The target is a phage ABA sandwich domain-containing protein, and the binder is a nanobody (VHH). The site spans strands and helices of the target together with adjoining loops, and presents a mixture of aromatic, aliphatic and polar side chains.

Target sequence: MANLIPQIAQMLGVELGEEFKIKGYEEWFYKFDNDRVLMFKHNDDVKMPVAPVSVYVAFLALLRGECEIIKLPWKPKKGETYYTFALLGDKWVVRSSWWGGFPNEYALLDKGWVYRTCEKAQAALPAVAKEIGVEYEL

Starting nanobody sequence: QVQLQESGGGLVQPGGSLRLSCAASGSIYSLDAVGWYRQVPGKERELVATILSIGLKAFADSARGRFTISRGNAKNTVYLQMNNLKPEDTAVYYCWSLRGSSPESSTWGQGTQVTVSS

Here is the predicted structure of the unmutated complex.
């Protein structure tokens, strides 16, 4: 029997293991694994989210085109390099770090200041600095 | 390693206020983050509030709107202003700092007890 999960994920524009939301069902996070679609909340100790019957309602609505996927911003994996803003003297600069999953890192992520590449962070810094009213250096 | 010393804990009635202070042995502006965790016996430490060197603040949902975090004029001090305290705020409060991305990059104070009870 052919496993269609990877094909369905690809058609919906998400990767296996990629977390997303579904418009209209935004209380939950969703992802595909090899065998199924998972519905969960971010409770870090949940080994496998229990999929209540309601996961199929949201998934069927998505497949019928009645709602849309909401792509989440990129989030680094633990140990992955990311770029953000930091203070050097009185000026904001771009700095690399490794994702540790600390609360300060999630604050940066929520603000939209976590970037995959140095170039993206550098491109964003002038506008961010102007909005906030701080000096910066590229 | 920076050393952290908390003060300002104590006993307060529900609805009351306390201000916690954290004195660092060096500038907090050279750290990635500084802030406060709390721990109820038998539970893991949880974030209360943090402030990054760039001034960005983050709060636990339970603290949002009631607690304020700020840096003192001296570059080595962080304050947690706790208003409208509730019994569920009872815990040991730890000053915490981070410089880097690994667990050994964290530094903790010794903790100060906050008790909210009638």
């Amino acid at each position: 029997m052919a496993n269609l999960i990877p094909q369905i994920a690809q058609m919906l524009g998400v990767e296996l293991g990629e977390e997303f939301k579904i418009k209209g069902y935004e209380e939950w996070f969703y992802k595909f694994d090899n065998d199924r679609v998972l519905m969960f909340k971010h409770n870090d100790d949940v080994k496998m989210p229990v999929a209540p019957v309601s996961v199929y309602v949201a998934f069927l609505a998505l497949l019928r085109g009645e709602c849309e996927i909401i792509k989440l911003p990129w989030k680094p994996k633990k140990g992955e390099t990311y770029y953000t803003f930091a203070l050097l003297g009185d000026k904001w600069v771009v700095r690399s770090s490794w994702w540790g999953g600390f609360p300060n890192e999630y604050a940066l992520l929520d603000k939209g200041w976590v970037y995959r590449t140095c170039e993206k962070a550098q491109a964003a810094l002038p506008a961010v600095a102007k909005e906030i009213g701080v000096e910066y250096e590229l | 390693q920076v050393q952290l010393q908390e003060s300002g804990g104590g006993l307060v009635q529900p609805g009351g206020s306390l201000r916690l202070s954290c004195a660092a042995s060096g500038s907090i502006y050279s750290l990635d983050a500084v802030g406060w965790y709390r721990q109820v016996p038998g539970k893991e430490r949880e974030l209360v509030a943090t402030i990054l060197s760039i001034g960005l603040k983050a709060f636990a949902d339970s603290a949002r709107g009631r607690f304020t975090i700020s840096r003192g004029n001296a570059k080595n001090t962080v304050y947690l202003q706790m208003n409208n305290l509730k019994p569920e705020d009872t815990a040991v409060y730890y000053c915490w700092s981070l410089r880097g991305s690994s667990p050994e990059s964290s530094t903790w104070g010794q903790g100060t007890q906050v008790t909210v009870s009638s």

All structures are predicted, and every outcome reflects a computed score of the modelled interface, not a measurement. Residues are numbered sequentially along each chain, not by an antibody scheme.

In the starting design, D32 of CDR1 forms a salt bridge with target R95, and framework residue L47 rests on target P103. CDR2 lays L52, I54 and L56 across a largely hydrophobic surface, while CDR3 reaches target S97 and W98 through S101. Each step modifies the best design so far and is compared with it.

Step 1 substitutes A to S at position 33, in CDR1, where the alanine lies against target N104. The change is predicted to be neutral, and the starting design is retained. Serine meets the same asparagine, which suggests that there is room for a hydroxyl group but little use for one.

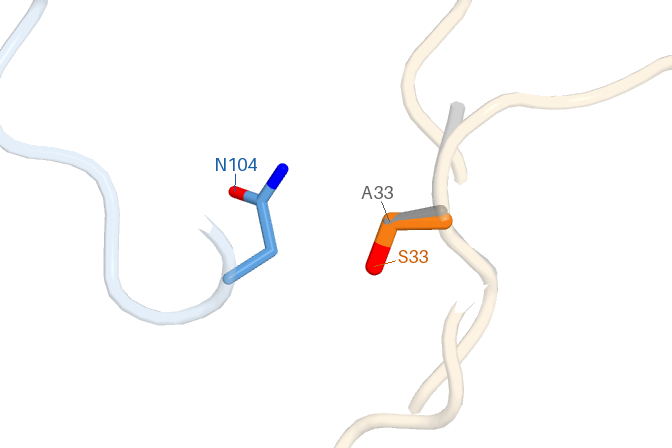
A to S at position 33 is shown beside target N104, with the old side chain in gray, the new one in orange and the target in blue. Here and below, any dashes link polar atoms that lie close in one sampled model; the discussion ignores those that don't recur across predictions.

Step 2 moves to CDR2 with S to L at position 53, whose serine only grazes target L87. The variant scores below the starting design. It cannot be placed on the target with confidence, so its contacts are unknown; a bulky nonpolar side chain may be a poor match for the edge of this target strand.

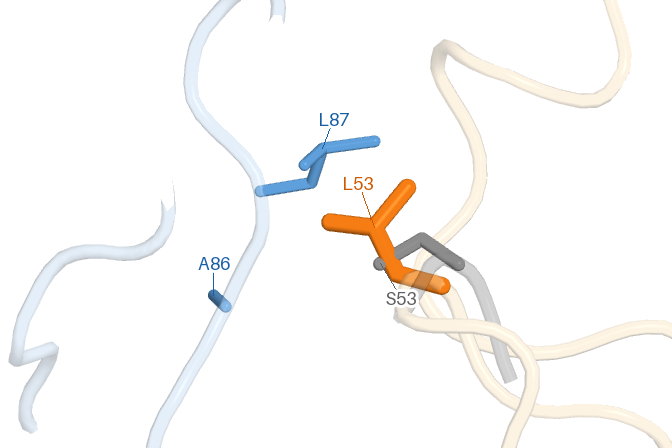
S to L at position 53 is shown near target A86 and L87, with the variant laid onto the earlier design's pose.

In step 3 the substitution is I to L at position 54, a CDR2 residue nestled against target F85, A86, W92 and W113. This is computed to be unfavorable, and no reliable binding mode emerges. Since the two residues are isomers, the likely issue is shape: leucine branches farther from the backbone and may fit the aromatic patch less well.

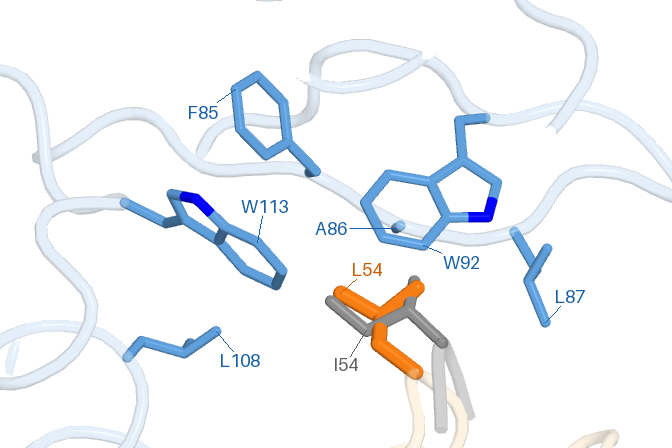
I to L at position 54 is shown among target F85, A86, L87, W92, L108 and W113.

Step 4 tests S to A at position 101, in CDR3. The serine hydrogen-bonds to target S97 and to the backbone of target W98, and also leans on that tryptophan. The alanine variant is inferior by the score. Its placement is uncertain, but losing the hydroxyl plausibly removes the main polar attachment of CDR3 in this design.

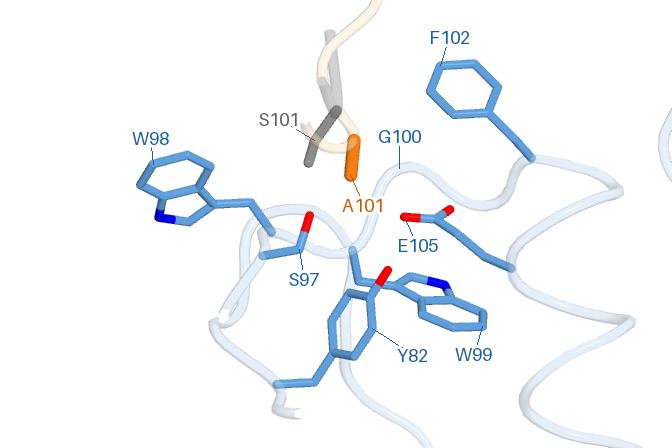
S to A at position 101 is shown with target S97, W98 and their neighbors.

Step 5 combines I to Y at position 54 with S to A at position 101, altering both the contact with the patch around target W92 and the hydrogen bonds to target S97 and W98. The pair is predicted to be deleterious, and the model settles on no dependable pose. Tyrosine may be too large for the patch, but the alanine is unfavorable by itself, so the effect of the tyrosine remains unclear.

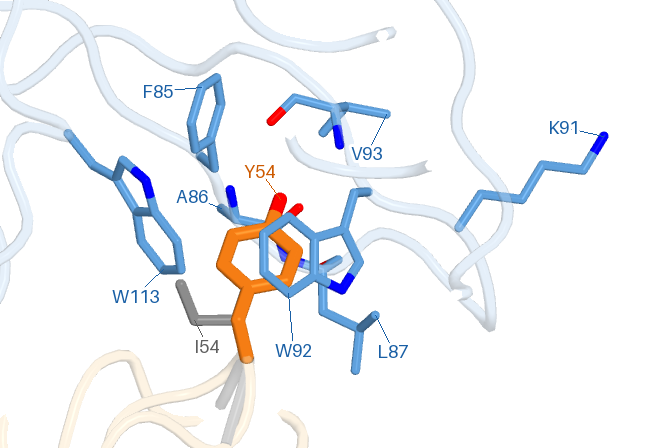
I to Y at position 54 is shown near target F85, A86, W92 and W113, with the variant superimposed on the earlier design's pose.

Step 6 introduces E to P at position 104, where the CDR3 glutamate has no persistent contact with the target. The variant scores above the starting design and becomes the best design so far. The proline packs against target W98 and F102. Binder S101 trades its side-chain hydrogen bond to target S97 for one from its backbone and gains a backbone-to-backbone bond with target W98, to which binder S102 now also hydrogen-bonds. Proline rings pair well with aromatic faces, and their rigidity may help to arrange the loop along the target strand.

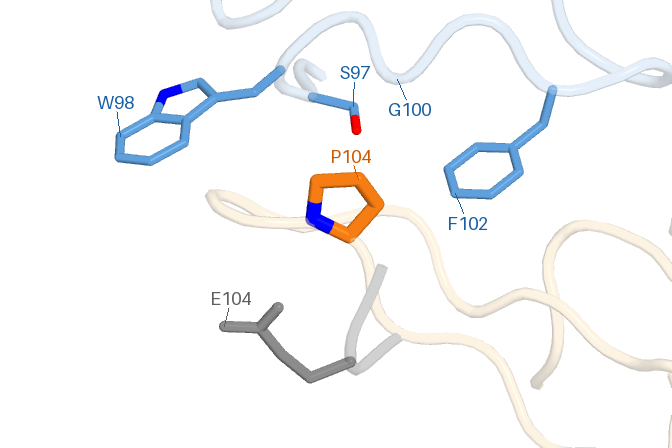
E to P at position 104 is shown with target S97, W98, G100 and F102, with the old binder laid onto the new pose.

Step 7 makes the substitution L to I at position 52, in CDR2, where leucine sits on the helical target residues N104 and L108. The result is far inferior by the score, and leucine stays. No trustworthy pose is obtained. Branching next to the backbone may keep isoleucine from lying against the helix as leucine does.

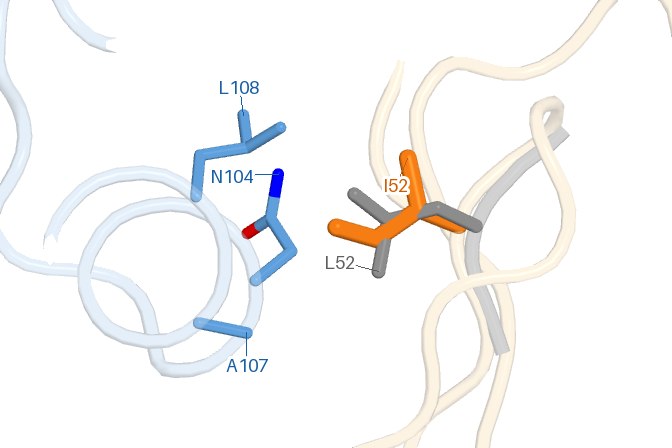
L to I at position 52 is shown beside target N104, A107 and L108.

Step 8 pairs I to V at position 54 with L to K at position 98. At this stage the isoleucine contacts target A86, W92 and W113, and the leucine, in CDR3, contacts target F102. The combination is computed to be favorable, and both substitutions are carried forward.

The pose shifts, with V54 now on target F85, A86 and W92. Binder K98 lies along target W98 and F102, hydrogen-bonds to target S97 and the W98 backbone, and forms a salt bridge with target E105. New hydrogen bonds join the binder's S30 backbone to target R95 and binder D32 to target S97, and binder S53 settles against target A86. The hydrogen bonds gained in step 6 are lost. Lysine appears well suited here, offering a nonpolar stem to the aromatic rings and a charged tip to the polar groups, although neither substitution is tested alone.

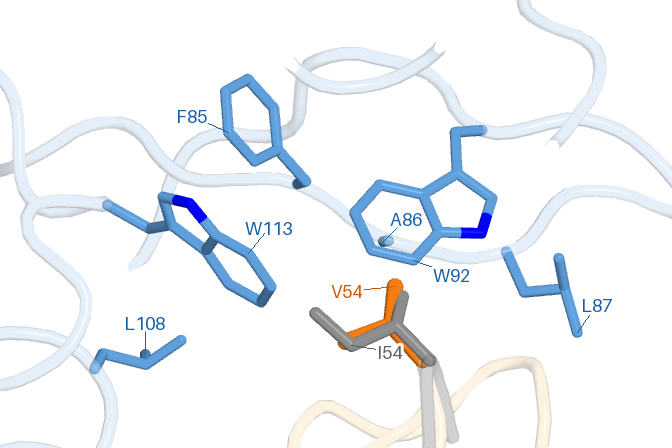
I to V at position 54 is shown among target F85, A86, L87, W92, L108 and W113.

Step 9 examines S to E at position 101, where the serine now only brushes target S96. The change is predicted to be strongly deleterious and is discarded. Glutamate makes just a marginal contact with target W98, so the contacts do not explain the loss. One possibility is that a negative charge disturbs the pairing of binder K98 with target E105.

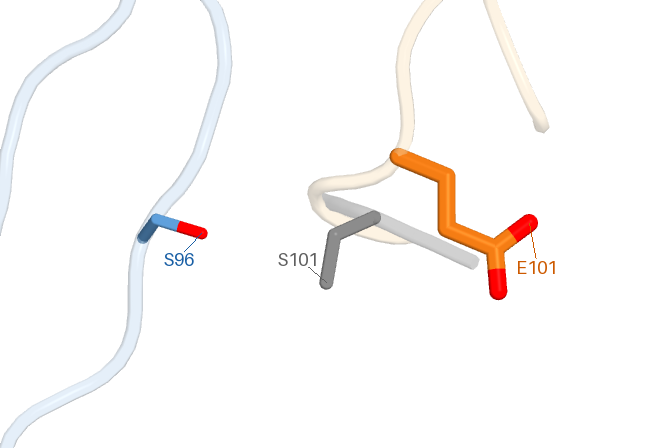
S to E at position 101 is shown near target S96.

In step 10 the substitution is G to Y at position 100, a CDR3 residue at the fringe of target S96, S97 and W98. The variant scores about level with the best design so far and is not adopted. Tyrosine packs against target R95, while binder S102 gains contact with target W98 and binder P104 with target G100 and F102. However, the hydrogen bonds from binder S30 to target R95 and from binder K98 to the target W98 backbone disappear, as does the packing of binder S53 on target A86. Gains and losses seem to cancel.

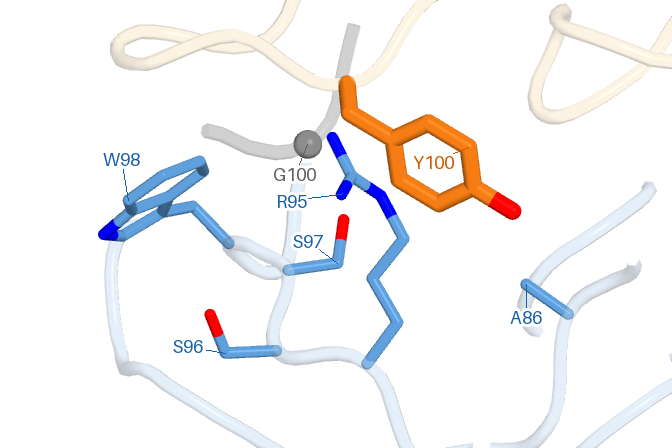
G to Y at position 100 is shown with target A86, R95, S96, S97 and W98.

Step 11 joins S to W at position 53 with K to Y at position 98. The serine touches target A86 and hydrogen-bonds to the backbone of target L87, while the lysine engages target S97, W98, F102 and E105. This variant scores far below the best design so far and has no well-defined pose. Tyrosine cannot form the salt bridge, and tryptophan may crowd the target strand; either or both could be responsible.

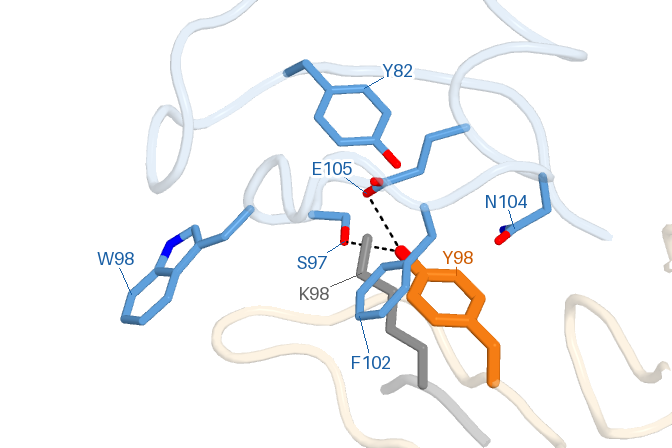
K to Y at position 98 is shown among target Y82, S97, W98, F102, N104 and E105.

Step 12 tries G to P at position 100, the glycine that lightly touches target S96, S97 and W98. The substitution is predicted to be beneficial and is kept. Proline itself only skims target S97 and W98. The backbone hydrogen bond to target R95 passes from binder S30 to Y29, binder T50 meets target N104, and binder D32 comes close to the like-charged target E105. Target W98 loses its packing with binder K98 and a hydrogen bond from the backbone of binder R99. These mixed changes do not account for the gain. Proline may instead restrict the loop to a suitable conformation, as neither glycine nor tyrosine would.

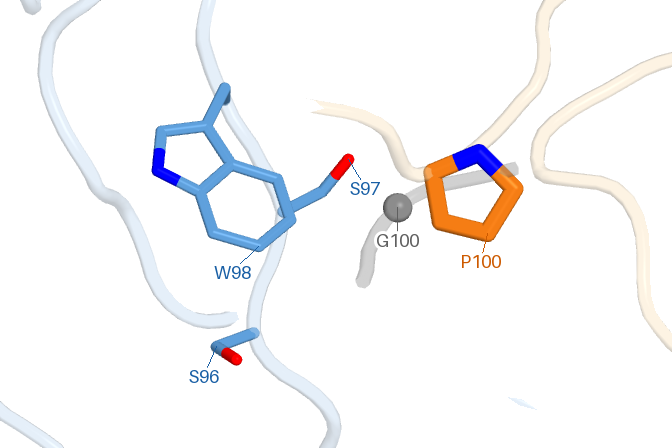
G to P at position 100 is shown beside target S96, S97 and W98.

Step 13 combines S to N at position 53 with S to M at position 101. The first serine contacts target A86 and the L87 backbone, and the second scarcely reaches target W98. The pair is superior by the score and enters the best design so far. Asparagine preserves both the packing and the hydrogen bond of its predecessor, and methionine remains peripheral. Binder W96 gains contact with target P103 and N104, whereas the links from binder Y29 to target R95, binder T50 to target N104 and binder L56 to target L108 are lost. The benefit may come from a subtle resettling of the interface and cannot be assigned to either substitution.

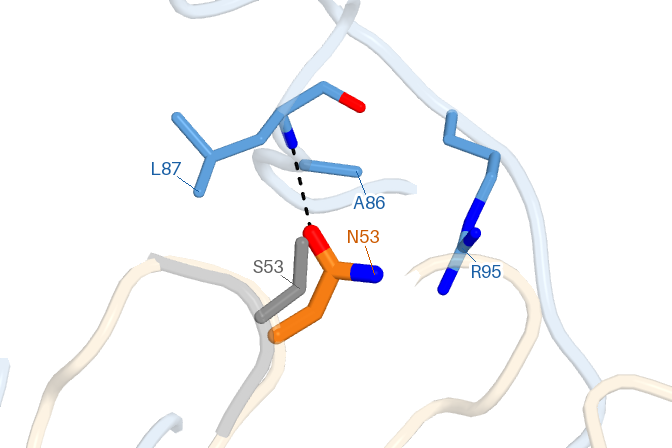
S to N at position 53 is shown with target A86, L87 and R95.

Step 14 substitutes S to A at position 106, where the CDR3 serine makes a glancing contact with target F102. The computed effect is negligible, so serine is retained. Alanine does pack against the phenylalanine, but so small a contact apparently adds little.

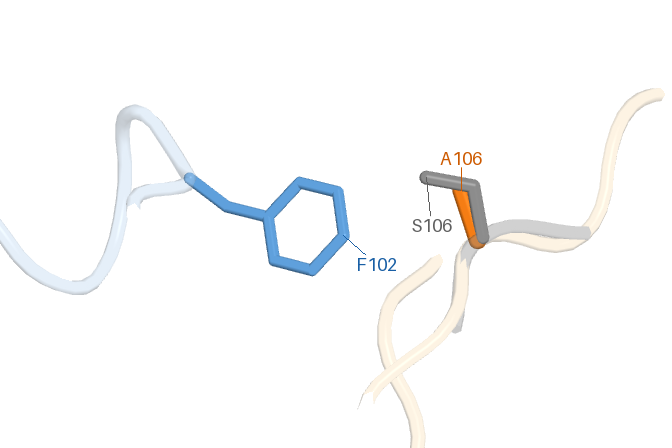
S to A at position 106 is shown next to target F102.

Step 15 brings together Y to D at position 29, in CDR1, and S to L at position 102, in CDR3. The tyrosine rests on target L87 and the serine on target W98. The pair is computed to be unfavorable and is dropped. Aspartate hardly reaches target L87 and R95, while leucine contacts target G79 and W98. Lost aromatic packing may outweigh anything the leucine adds, though the two effects are not separated.

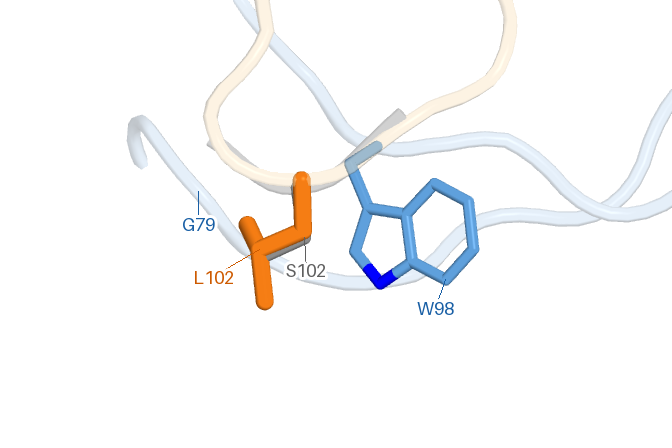
S to L at position 102 is shown near target G79 and W98.

The best design overall is that of step 13, which scores far above the starting design and has a confidently predicted interface. It carries S to N at position 53, I to V at position 54, L to K at position 98, G to P at position 100, S to M at position 101 and E to P at position 104.

Final nanobody sequence: QVQLQESGGGLVQPGGSLRLSCAASGSIYSLDAVGWYRQVPGKERELVATILNVGLKAFADSARGRFTISRGNAKNTVYLQMNNLKPEDTAVYYCWSKRPMSPPSSTWGQGTQVTVSS

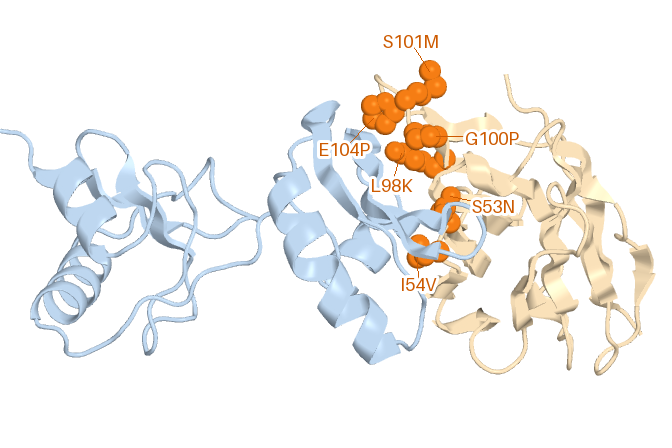
The whole final complex is shown with the target in pale blue, the binder in pale orange and the side chains that differ from the start as orange spheres.

Taken together, the predictions favor a binder whose CDR2 fits the target's hydrophobic surface closely: leucine at position 52 on target N104 and L108, a β-branched valine or isoleucine at position 54 by target A86 and W92, and a small polar residue at position 53 to bond with the target L87 backbone. In CDR3 they favor proline at positions 100 and 104, the latter against target W98, and a lysine at position 98 that reaches target S97 and E105, although the lysine is only introduced alongside another substitution. Supporting contacts, never varied here, come from binder D32 with target R95, binder L56 with target A107, K111 and W113, and binder Y37, L47 and W96 around target P103.

The predictions disfavor even isomeric replacements at positions 52 and 54, glutamate at position 101, and removal of the hydroxyl there while it bonds to the target. Bulky hydrophobic residues at position 53 also fare poorly. On the weaker evidence of paired substitutions, replacing the lysine at position 98 or the tyrosine at position 29 is likewise best avoided.